The starting design was a 63-residue minibinder, modelled against an ATP/GTP-binding protein from Streptomyces with its first strand lying along a strand of the target.

Target sequence, possibly a single domain: MGECTTRKLDPQPPASSPVWGGRSPSEGAIYIRTCEMVRGGPGAAGRVAFPAGGPFFAGEAPDDEGPDPAVLAQRAIDSMLLAGPAIASPKTEGTYTVGMPMWMWVTPSATTYGPNTATASAGGVTVTATARVSRIVWDMGDGRRVTCTGPGTPYRASYGKQPSPTCGHTYRASSASQAGGTYPVTATATWEIEWSGGDQAGEVTTTRTSEAAVSVGEGQAVGR

Starting binder sequence: RLPFDPEEQARRLLDQDLADGEQVSVPIDETLPDGSRVRIVFDLSERDGELTVRFTMEYSPAR

Folding the sequences together gives this model.
């Protein structure tokens, strides 16, 4: 006597598959039943899961259908409230100079850079999702883009005029000719999300964008 | 102090659409500028058409 669960197959087979037996996807769905047995007797250990028959059609969800792990994964992911980068440099209130190396960096946090983790559970099924930013693409507003695989390096006065070791850009022209006198800078983070649970796993990639309007001037290379 | 407002985060989580019997846990770990750590756990549960969101905070000393 085993414990069995039934779940809707995902993805569903094509309508042309023989498993439909002349039925259509509008009439129901294809399910698979998996049974788990405890091996009997003292000294026996473990649970064994196996399909109990092949995929089958049902017009309505079977009474023993368990929670869909992919739905639980989406619950976990949505609850992370993933956001765009927390831009620390460049800032809209900052003043920058043509020809001087600009250091770009963000302030990492769980919701803006990761890592971020969430779990969702129902009906004895638990799914865990983990999200992290894999890169940030900076559109500098001057026709150039910079891809950074880390959060950037915070600038300190002891670095002087060094270019950033990790994430930097040097403007070749002032922003004076731009609309509003500023370059429209964006930082687009790519969030990579992995999830697993309920004998399923998956990956999701999505993006979030943050903006800054950056003023760049000429001929005033007075250090601060 | 914290890079986000936990009360505002909890308010946003009240917009989640969970089915009856579903639970979600979102632990957030942050390191503050003084090296101390804070762990905030948001817990969501749906029961009988009512979504509950709560959070707990725990601070740990710098190492």
């Amino acid at each position: 006597m085993g414990e069995c669960t039934t779940r809707k197959l995902d993805p569903q087979p094509p309508a042309s598959s023989p498993v439909w037996g002349g039925r259509s996807p509008s009439e129901g769905a294809i399910y698979i039943r998996t049974c788990e047995m405890v091996r009997g007797g003292p000294g026996a250990a473990g649970r064994v899961a196996f399909p109990a028959g092949g995929p089958f059609f049902a017009g309505e969800a079977p009474d023993d259908e368990g929670p869909d792990p992919a739905v639980l994964a989406q619950r976990a992911i949505d609850s992370m409230l993933l956001a765009g980068p927390a831009i620390a440099s460049p800032k809209t209130e900052g003043t920058y100079t043509v020809g001087m190396p600009m250091w770009m960096w963000v302030t990492p946090s769980a919701t803006t850079y990761g890592p971020n983790t969430a779990t969702a559970s129902a009906g004895g099924v638990t799914v865990t999702a983990t999200a992290r930013v894999s890169r940030i693409v900076w559109d500098m507003g001057d026709g150039r883009r910079v891809t950074c695989t880390g959060p950037g390096t915070p600038y300190r006065a002891s670095y002087g005029k060094q270019p950033s070791p990790t994430c930097g850009h040097t403007y070749r022209a002032s922003s004076a000719s731009q609309a509003g006198g500023t370059y429209p800078v964006t930082a687009t983070a790519t969030w990579e999300i992995e999830w697993s649970g309920g004998d399923q796993a998956g990956e999701v990639t999505t993006t979030r964008t943050s903006e800054a309007a950056v003023s760049v001037g000429e001929g005033q290379a007075v250090g601060r | 102090r914290l890079p986000f407002d936990p009360e505002e985060q909890a308010r946003r989580l009240l917009d989640q659409d969970l089915a009856d019997g579903e639970q979600v846990s979102v632990p957030i770990d942050e390191t503050l500028p003084d090296g101390s750590r804070v762990r905030i756990v948001f817990d969501l549960s749906e029961r009988d058409g009512e979504l509950t969101v709560r959070f707990t905070m725990e601070y740990s000393p710098a190492r």

Binder Gln23 and Ser25 formed backbone hydrogen bonds with target Ser121 and Thr119, while binder Val24 rested on target Ala120 and binder Val26 on target Ser79 and Ala118. The preceding binder loop lay against a target helix, where binder Glu22 formed a salt bridge with target Arg75. The binder's first helix covered target Leu81, and binder Pro3, Ile28 and Glu30 met the target loop at Ser109 and Ala110.

All structures and effects on binding were computed predictions, and none was measured. Each design was made from the best one so far, called the template.

## Design 1: positions 9 and 23

Changing binder Gln9 to His and Gln23 to Arg improved predicted binding. His9, in the first helix, lay against target Leu81 as the glutamine had, and Arg23 kept the backbone hydrogen bond to target Ser121. A flat histidine ring may cover a leucine better, but the unchanged contacts did not explain the gain or show which substitution produced it. Both were carried forward in the new template.

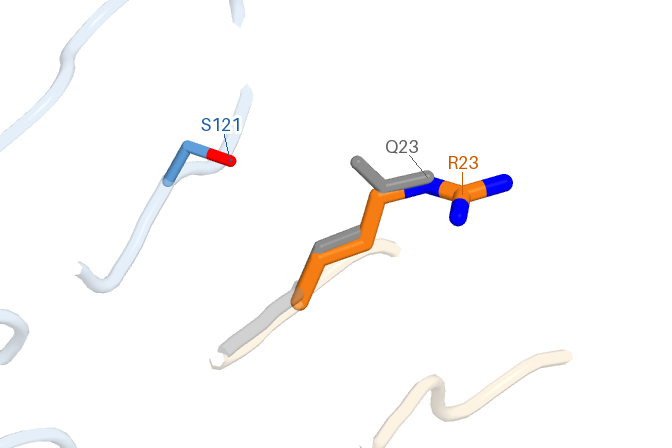
Binder Gln23 to Arg beside target Ser121, with the old side chain in gray, the new one in orange and the target in blue. In every panel, a dashed line is a polar contact in that particular model; the text follows the consensus of the predictions, so the two can differ.

## Design 2: positions 22 and 26

Predicted binding was much weaker after binder Glu22 to Asp and Val26 to Thr. In the template, Glu22 reached target Leu72, Arg75 and Ala122, and Val26 sat on target Ser79 and Ala118. The variant could not be placed reliably. Aspartate keeps the charge but shortens the reach, and threonine replaces a methyl with a hydroxyl, so either could have loosened the fit. The template was retained.

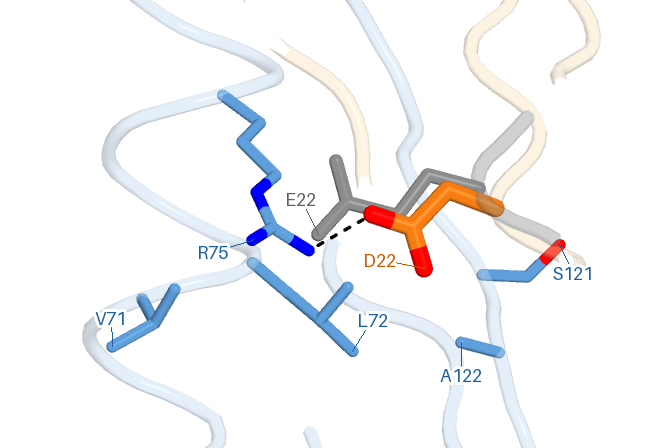
Binder Glu22 to Asp near target Leu72, Arg75 and Ala122.

## Design 3: positions 22 and 24

With binder Glu22 to Arg and Val24 to Ala, predicted affinity decreased sharply, and the pair was discarded. Both original side chains had touched target Arg75, and Val24 also covered target Ala120. No dependable binding position emerged. A plausible reading is that the salt bridge gave way to repulsion between arginines, while alanine left the valine's space partly empty.

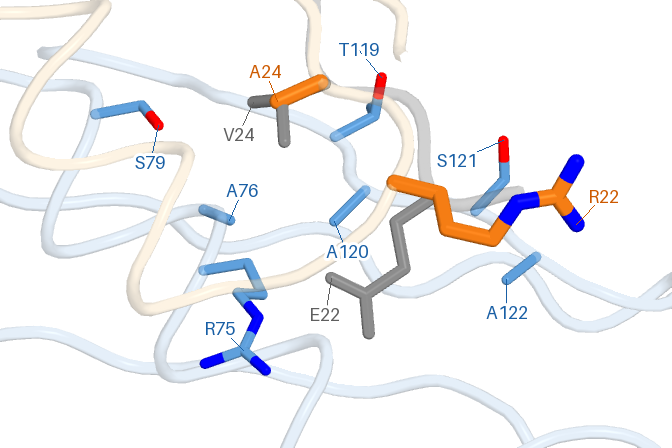
Binder Glu22 to Arg and Val24 to Ala, overlaid on the template's pose near target Arg75, Ala120 and Ala122.

## Design 4: positions 24 and 25

Binder Val24 to Arg and Ser25 to Ile greatly reduced predicted binding and were not kept. The binder's placement became uncertain. Arginine would put a long, charged side chain where valine had fitted against target Ala120 and the positively charged Arg75. Binder Ser25 had bonded to target Thr119 through its backbone, which isoleucine could also do, so position 24 was the likelier cause.

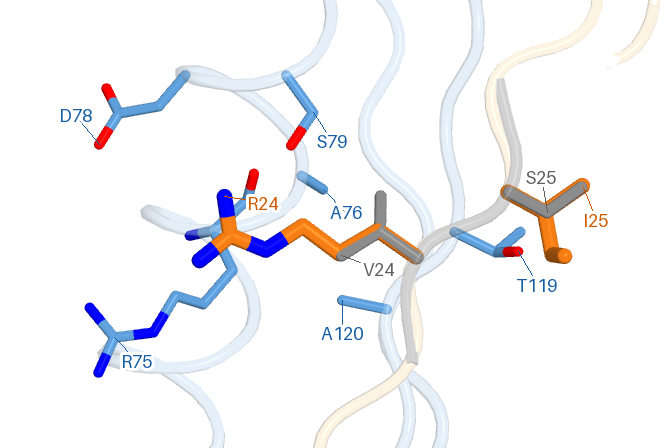
Binder Val24 to Arg and Ser25 to Ile, overlaid on the template's pose near target Arg75, Thr119 and Ala120.

## Design 5: positions 24 and 30

The design carrying binder Val24 to Ser and Glu30 to Tyr was expected to be a far weaker binder. It adopted a different pose, in which neither new residue touched the target consistently. Val24's contacts with target Arg75 and Ala120 were gone, as were Glu30's contact with target Ser109 and its hydrogen bond to the backbone of target Ala110. The strand may have lost its hold at both ends. The template stayed unchanged.

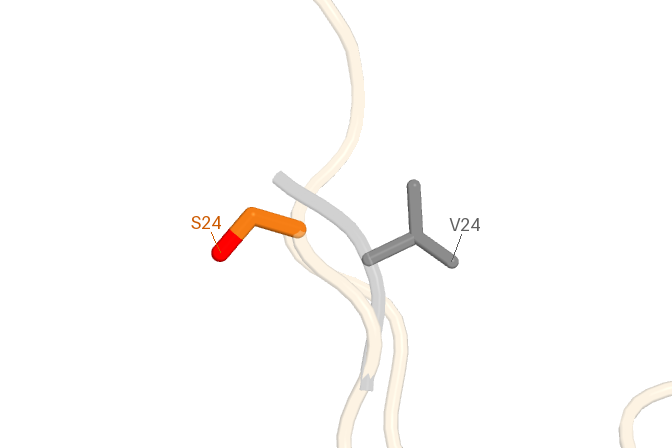
Binder Val24 to Ser, with the old binder overlaid on the new pose and no target residue near enough to draw.

## Design 6: positions 22 and 44

Combining binder Glu22 to Asp with Leu44 to Ile made predicted binding much weaker, and neither was kept. Asp22 lacked the salt bridge and only grazed target Leu72, Ser121 and Ala122. The pose shifted, separating binder Arg12 and Leu13 from target Leu81, and binder Val24 from target Arg75. Position 44, on the binder's second strand, brushed target Ser79 before and after. Together with design 2, this suggested that position 22 needs glutamate's length as well as its charge.

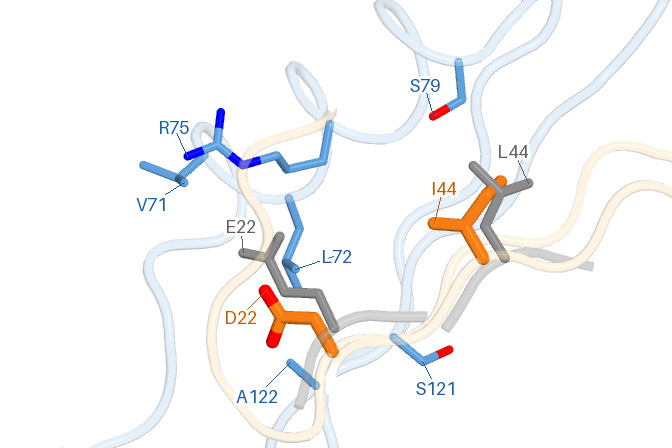
Binder Glu22 to Asp and Leu44 to Ile near target Leu72, Arg75, Ser79 and Ala122.

## Design 7: positions 30 and 44

Binder Glu30 to Gly and Leu44 to Phe brought a large decrease in predicted affinity and were dropped. The complex had no reliable arrangement. Glycine removes the side chain that lay beside target Ser109 and Ala110, and it tends to destabilize strands. Phenylalanine might also have crowded the space near target Ser79, which leucine had only skimmed.

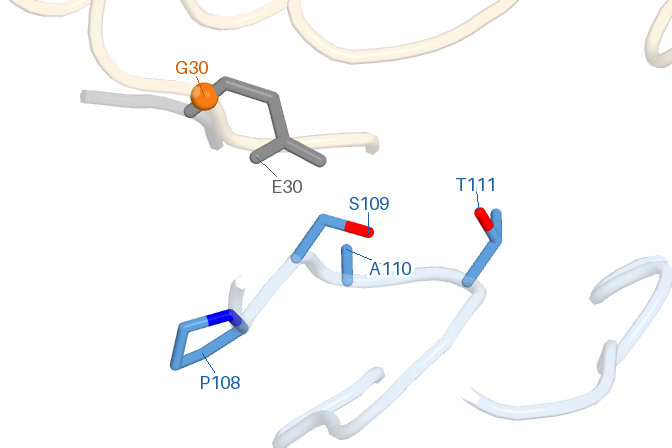
Binder Glu30 to Gly, overlaid on the template's pose near target Ser109, Ala110 and Thr111.

## Design 8: positions 13, 18 and 30

After binder Leu13 to Val, Leu18 to Gly and Glu30 to Gln, predicted binding was greatly reduced. Leu13 had covered target Ser79 and Leu81, Leu18 had lightly touched target Arg75, and Glu30 had met target Ser109 and Ala110. Trimming both leucines probably cost nonpolar packing, although the variant's position was too uncertain to confirm this. The template was retained.

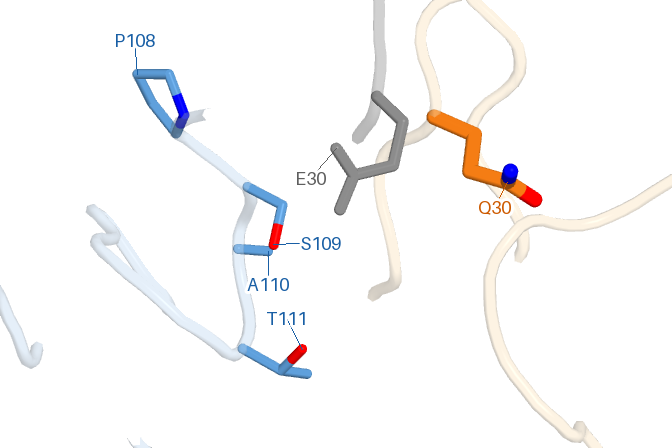
Binder Glu30 to Gln, overlaid on the template's pose beside target Pro108 through Thr111.

## Design 9: positions 23 and 24

Binder Arg23 to Gln and Val24 to Gln gave much weaker predicted binding and were set aside. The pose shifted, and these positions lost the backbone bond to target Ser121 and the contacts with target Arg75 and Ala120. Because Gln23 had supported strand pairing in the starting design, the longer, polar side chain at position 24 was the more probable cause.

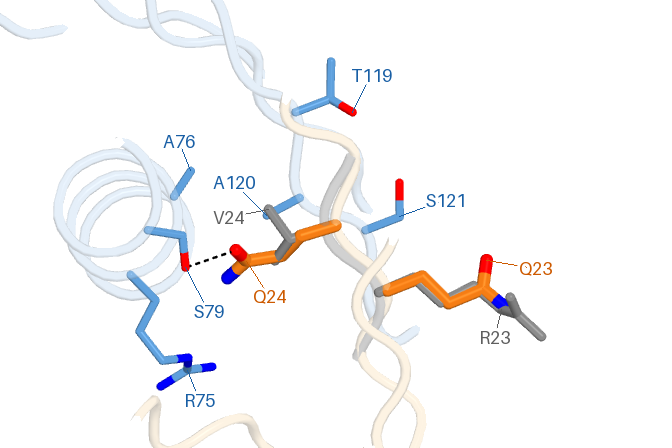
Binder Val24 to Gln and Arg23 to Gln near target Arg75, Ala120 and Ser121, with the old binder overlaid on the new pose.

## Design 10: positions 28 and 29

With binder Ile28 to Leu and Asp29 to Asn, predicted affinity increased. Leu28, on the first strand, kept the contact with target Ala110 and added target Thr111, perhaps because leucine branches farther from the backbone than isoleucine. Asn29 grazed target Ala110 as aspartate had, though removing the charge could also have contributed. This design became the template.

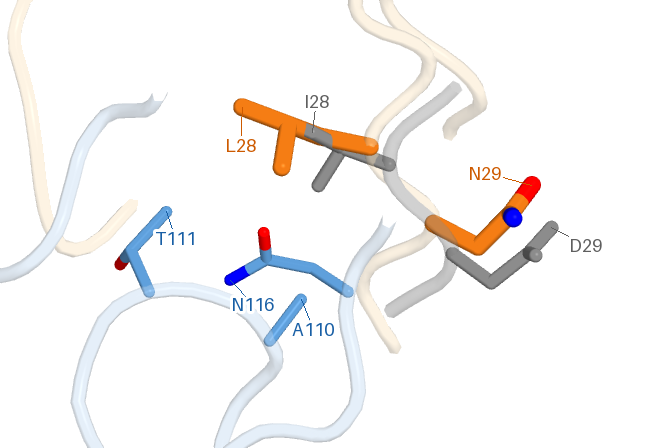
Binder Ile28 to Leu and Asp29 to Asn near target Ala110, Thr111 and Asn116.

## Design 11: positions 4, 19 and 40

Binder Phe4 to Tyr, Ala19 to Met and Ile40 to Val made predicted binding stronger. Phe4 had lacked a consistent target contact, whereas Tyr4 lay against target Leu81 and Thr111. Ala19 had only brushed target Arg75, whereas the longer Met19 reached the nonpolar target residues Val71 and Ala122. Position 40 had no lasting contact in either form.

Elsewhere, binder Glu22 gained contact with target Ala122 and binder Leu28 with target Leu81, while binder Val24 lost target Arg75. Wider coverage by the two loop residues probably helped, but no substitution was isolated. All three entered the template.

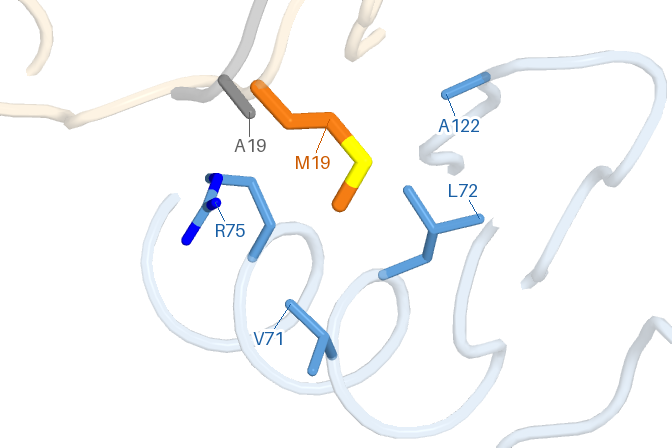
Binder Ala19 to Met near target Val71, Leu72, Arg75 and Ala122.

## Design 12: positions 4 and 17

Changing binder Tyr4 to Met and Asp17 to Met reduced predicted binding severely, so the template stood. No trustworthy pose was obtained. Met4 lacked the ring that had covered target Leu81 and Thr111. Asp17 had bonded to target Arg75 through its backbone, so any effect of replacing it may have come through the shape of the binder loop or the loss of negative charge.

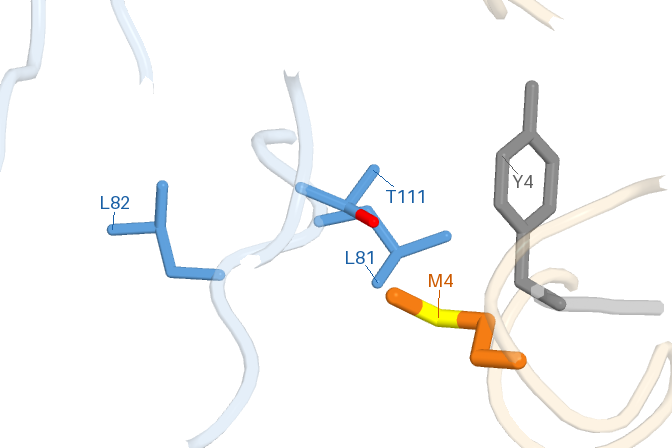
Binder Tyr4 to Met, overlaid on the template's pose near target Leu81, Leu82 and Thr111.

## Design 13: positions 19 and 26

Binder Met19 to Gln and Val26 to Phe produced what was expected to be a much weaker binder, and both were discarded. The polar Gln19 gave up target Val71 and Ala122 and only skimmed target Arg75. Phe26 kept target Ser79 and added Ala118. Binder Val24 regained target Arg75, but binder Leu28 lost target Leu81. The added contacts apparently did not offset the lost nonpolar packing, and the bulky ring may itself have fitted poorly.

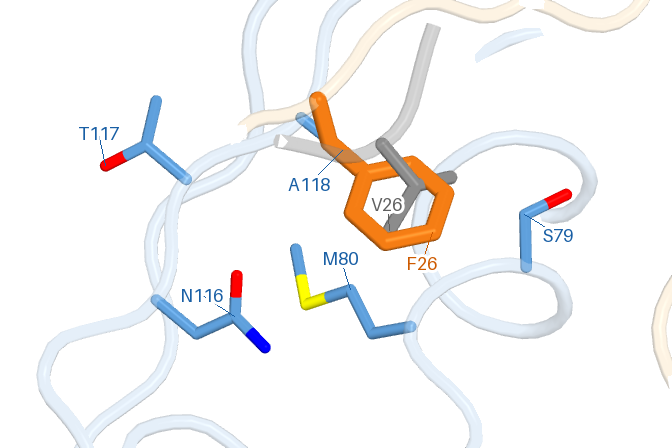
Binder Val26 to Phe near target Ser79, Met80 and Ala118.

## Design 14: positions 4 and 24

Following binder Tyr4 to Asn and Val24 to Gly, predicted affinity decreased steeply, and neither was kept. The binder had no well-defined placement. Asparagine offers little surface to target Leu81 and Thr111, while glycine leaves nothing to cover target Ala120 and could loosen the paired strand. Either loss might have been sufficient.

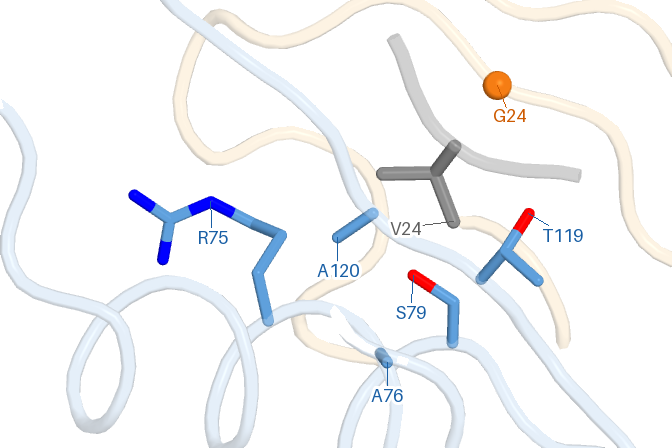
Binder Val24 to Gly, overlaid on the template's pose near target Arg75, Ser79 and Ala120.

## Design 15: positions 13, 17 and 28

Binder Leu13 to Ser, Asp17 to His and Leu28 to Lys left predicted binding far weaker than the template's and were dropped. Leu13 had rested on target Ser79, Asp17 had bonded to target Arg75, and Leu28 had contacted target Leu81, Thr111 and Asn116. The new contacts could not be assigned with confidence. Polar replacements for both leucines probably eroded the packing, and histidine removed a negative charge near the target arginine.

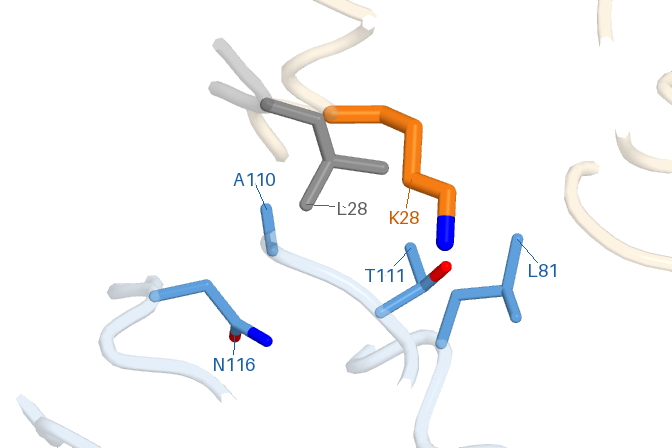
Binder Leu28 to Lys, overlaid on the template's pose near target Leu81, Thr111 and Asn116.

## Design 16: positions 9 and 44

With binder His9 to Tyr and Leu44 to Ala, predicted binding was reduced. Tyr9 preserved histidine's contact with target Leu81 and hydrogen bond to the backbone of target Ser79, and added a bond to the backbone of target Met80. Ala44 lost the faint contact with target Ser79.

Binder Pro3, Arg12 and Val26 gained contacts with target Ser109, Leu81 and Ala118, respectively. However, binder Tyr4 and Leu28 both left target Leu81, and Leu28 also left target Thr111. These losses may have outweighed the additions, and the template was retained.

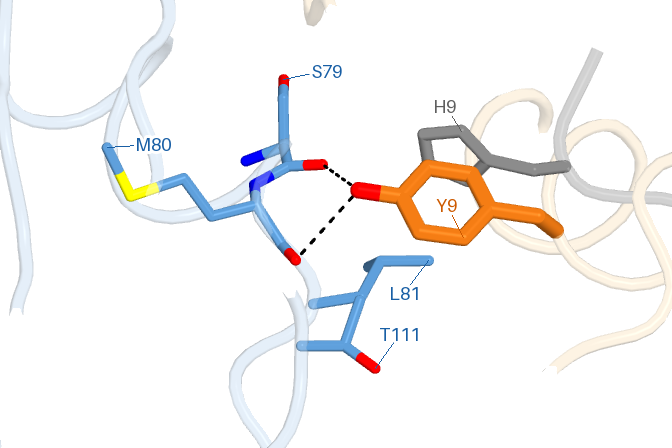
Binder His9 to Tyr near target Ser79, Met80 and Leu81.

## Design 17: positions 16 and 30

Binder Gln16 to Asp and Glu30 to Leu greatly decreased predicted affinity and were not adopted. The pose was again uncertain. Gln16 had lain against target Asp78 and hydrogen-bonded to its backbone, whereas aspartate cannot donate that bond and would bring like charges together. Glu30 only grazed target Ser109 through Thr111 in this template, so position 16 offered the clearer explanation, though not a proven one.

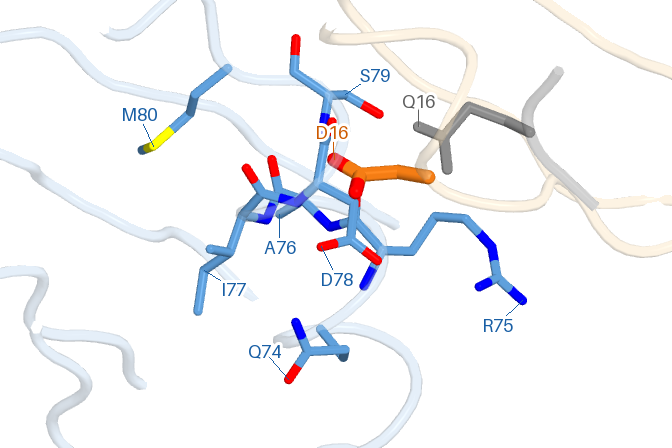
Binder Gln16 to Asp, overlaid on the template's pose near target Arg75, Asp78 and Ser79.

## Final design and target preferences

Design 11 was the best overall, with much stronger predicted binding than the starting design. It carried binder Phe4 to Tyr, Gln9 to His, Ala19 to Met, Gln23 to Arg, Ile28 to Leu, Asp29 to Asn and Ile40 to Val.

Final binder sequence: RLPYDPEEHARRLLDQDLMDGERVSVPLNETLPDGSRVRVVFDLSERDGELTVRFTMEYSPAR

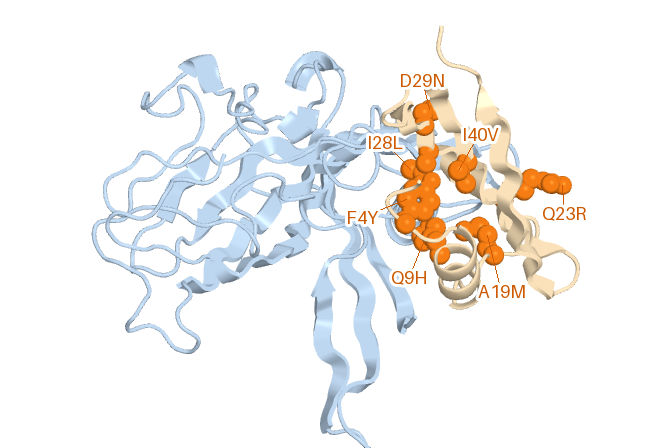
The final complex, with the target in pale blue, the binder in pale orange and side chains that differ from the start as orange spheres.

Because substitutions always came in groups, preferences at single positions remained inferences. The predictions favored a binder strand paired through positions 23 and 25 with target Ser121 and Thr119, with compact, nonpolar valines at binder positions 24 and 26. Along the target helix, they favored binder Glu22, long enough to bridge to target Arg75, and a neutral hydrogen-bond donor, binder Gln16, beside target Asp78, with binder Leu13 and Asp17 preserved. They also favored broad packing on either side: binder Met19 on target Val71 and Ala122, and binder Tyr4, His9 and Leu28 around target Leu81.

The predictions argued against shortening binder Glu22 or reversing its charge, making Val24 smaller, polar or charged, and placing an acid at position 16. Designs with threonine or phenylalanine at binder position 26, without a ring at 4, or with polar side chains at 13, 19 or 28 also fared poorly, as did all that altered Glu30 or Leu44. Added contacts were not favored when they came at the expense of nonpolar packing around target Leu81.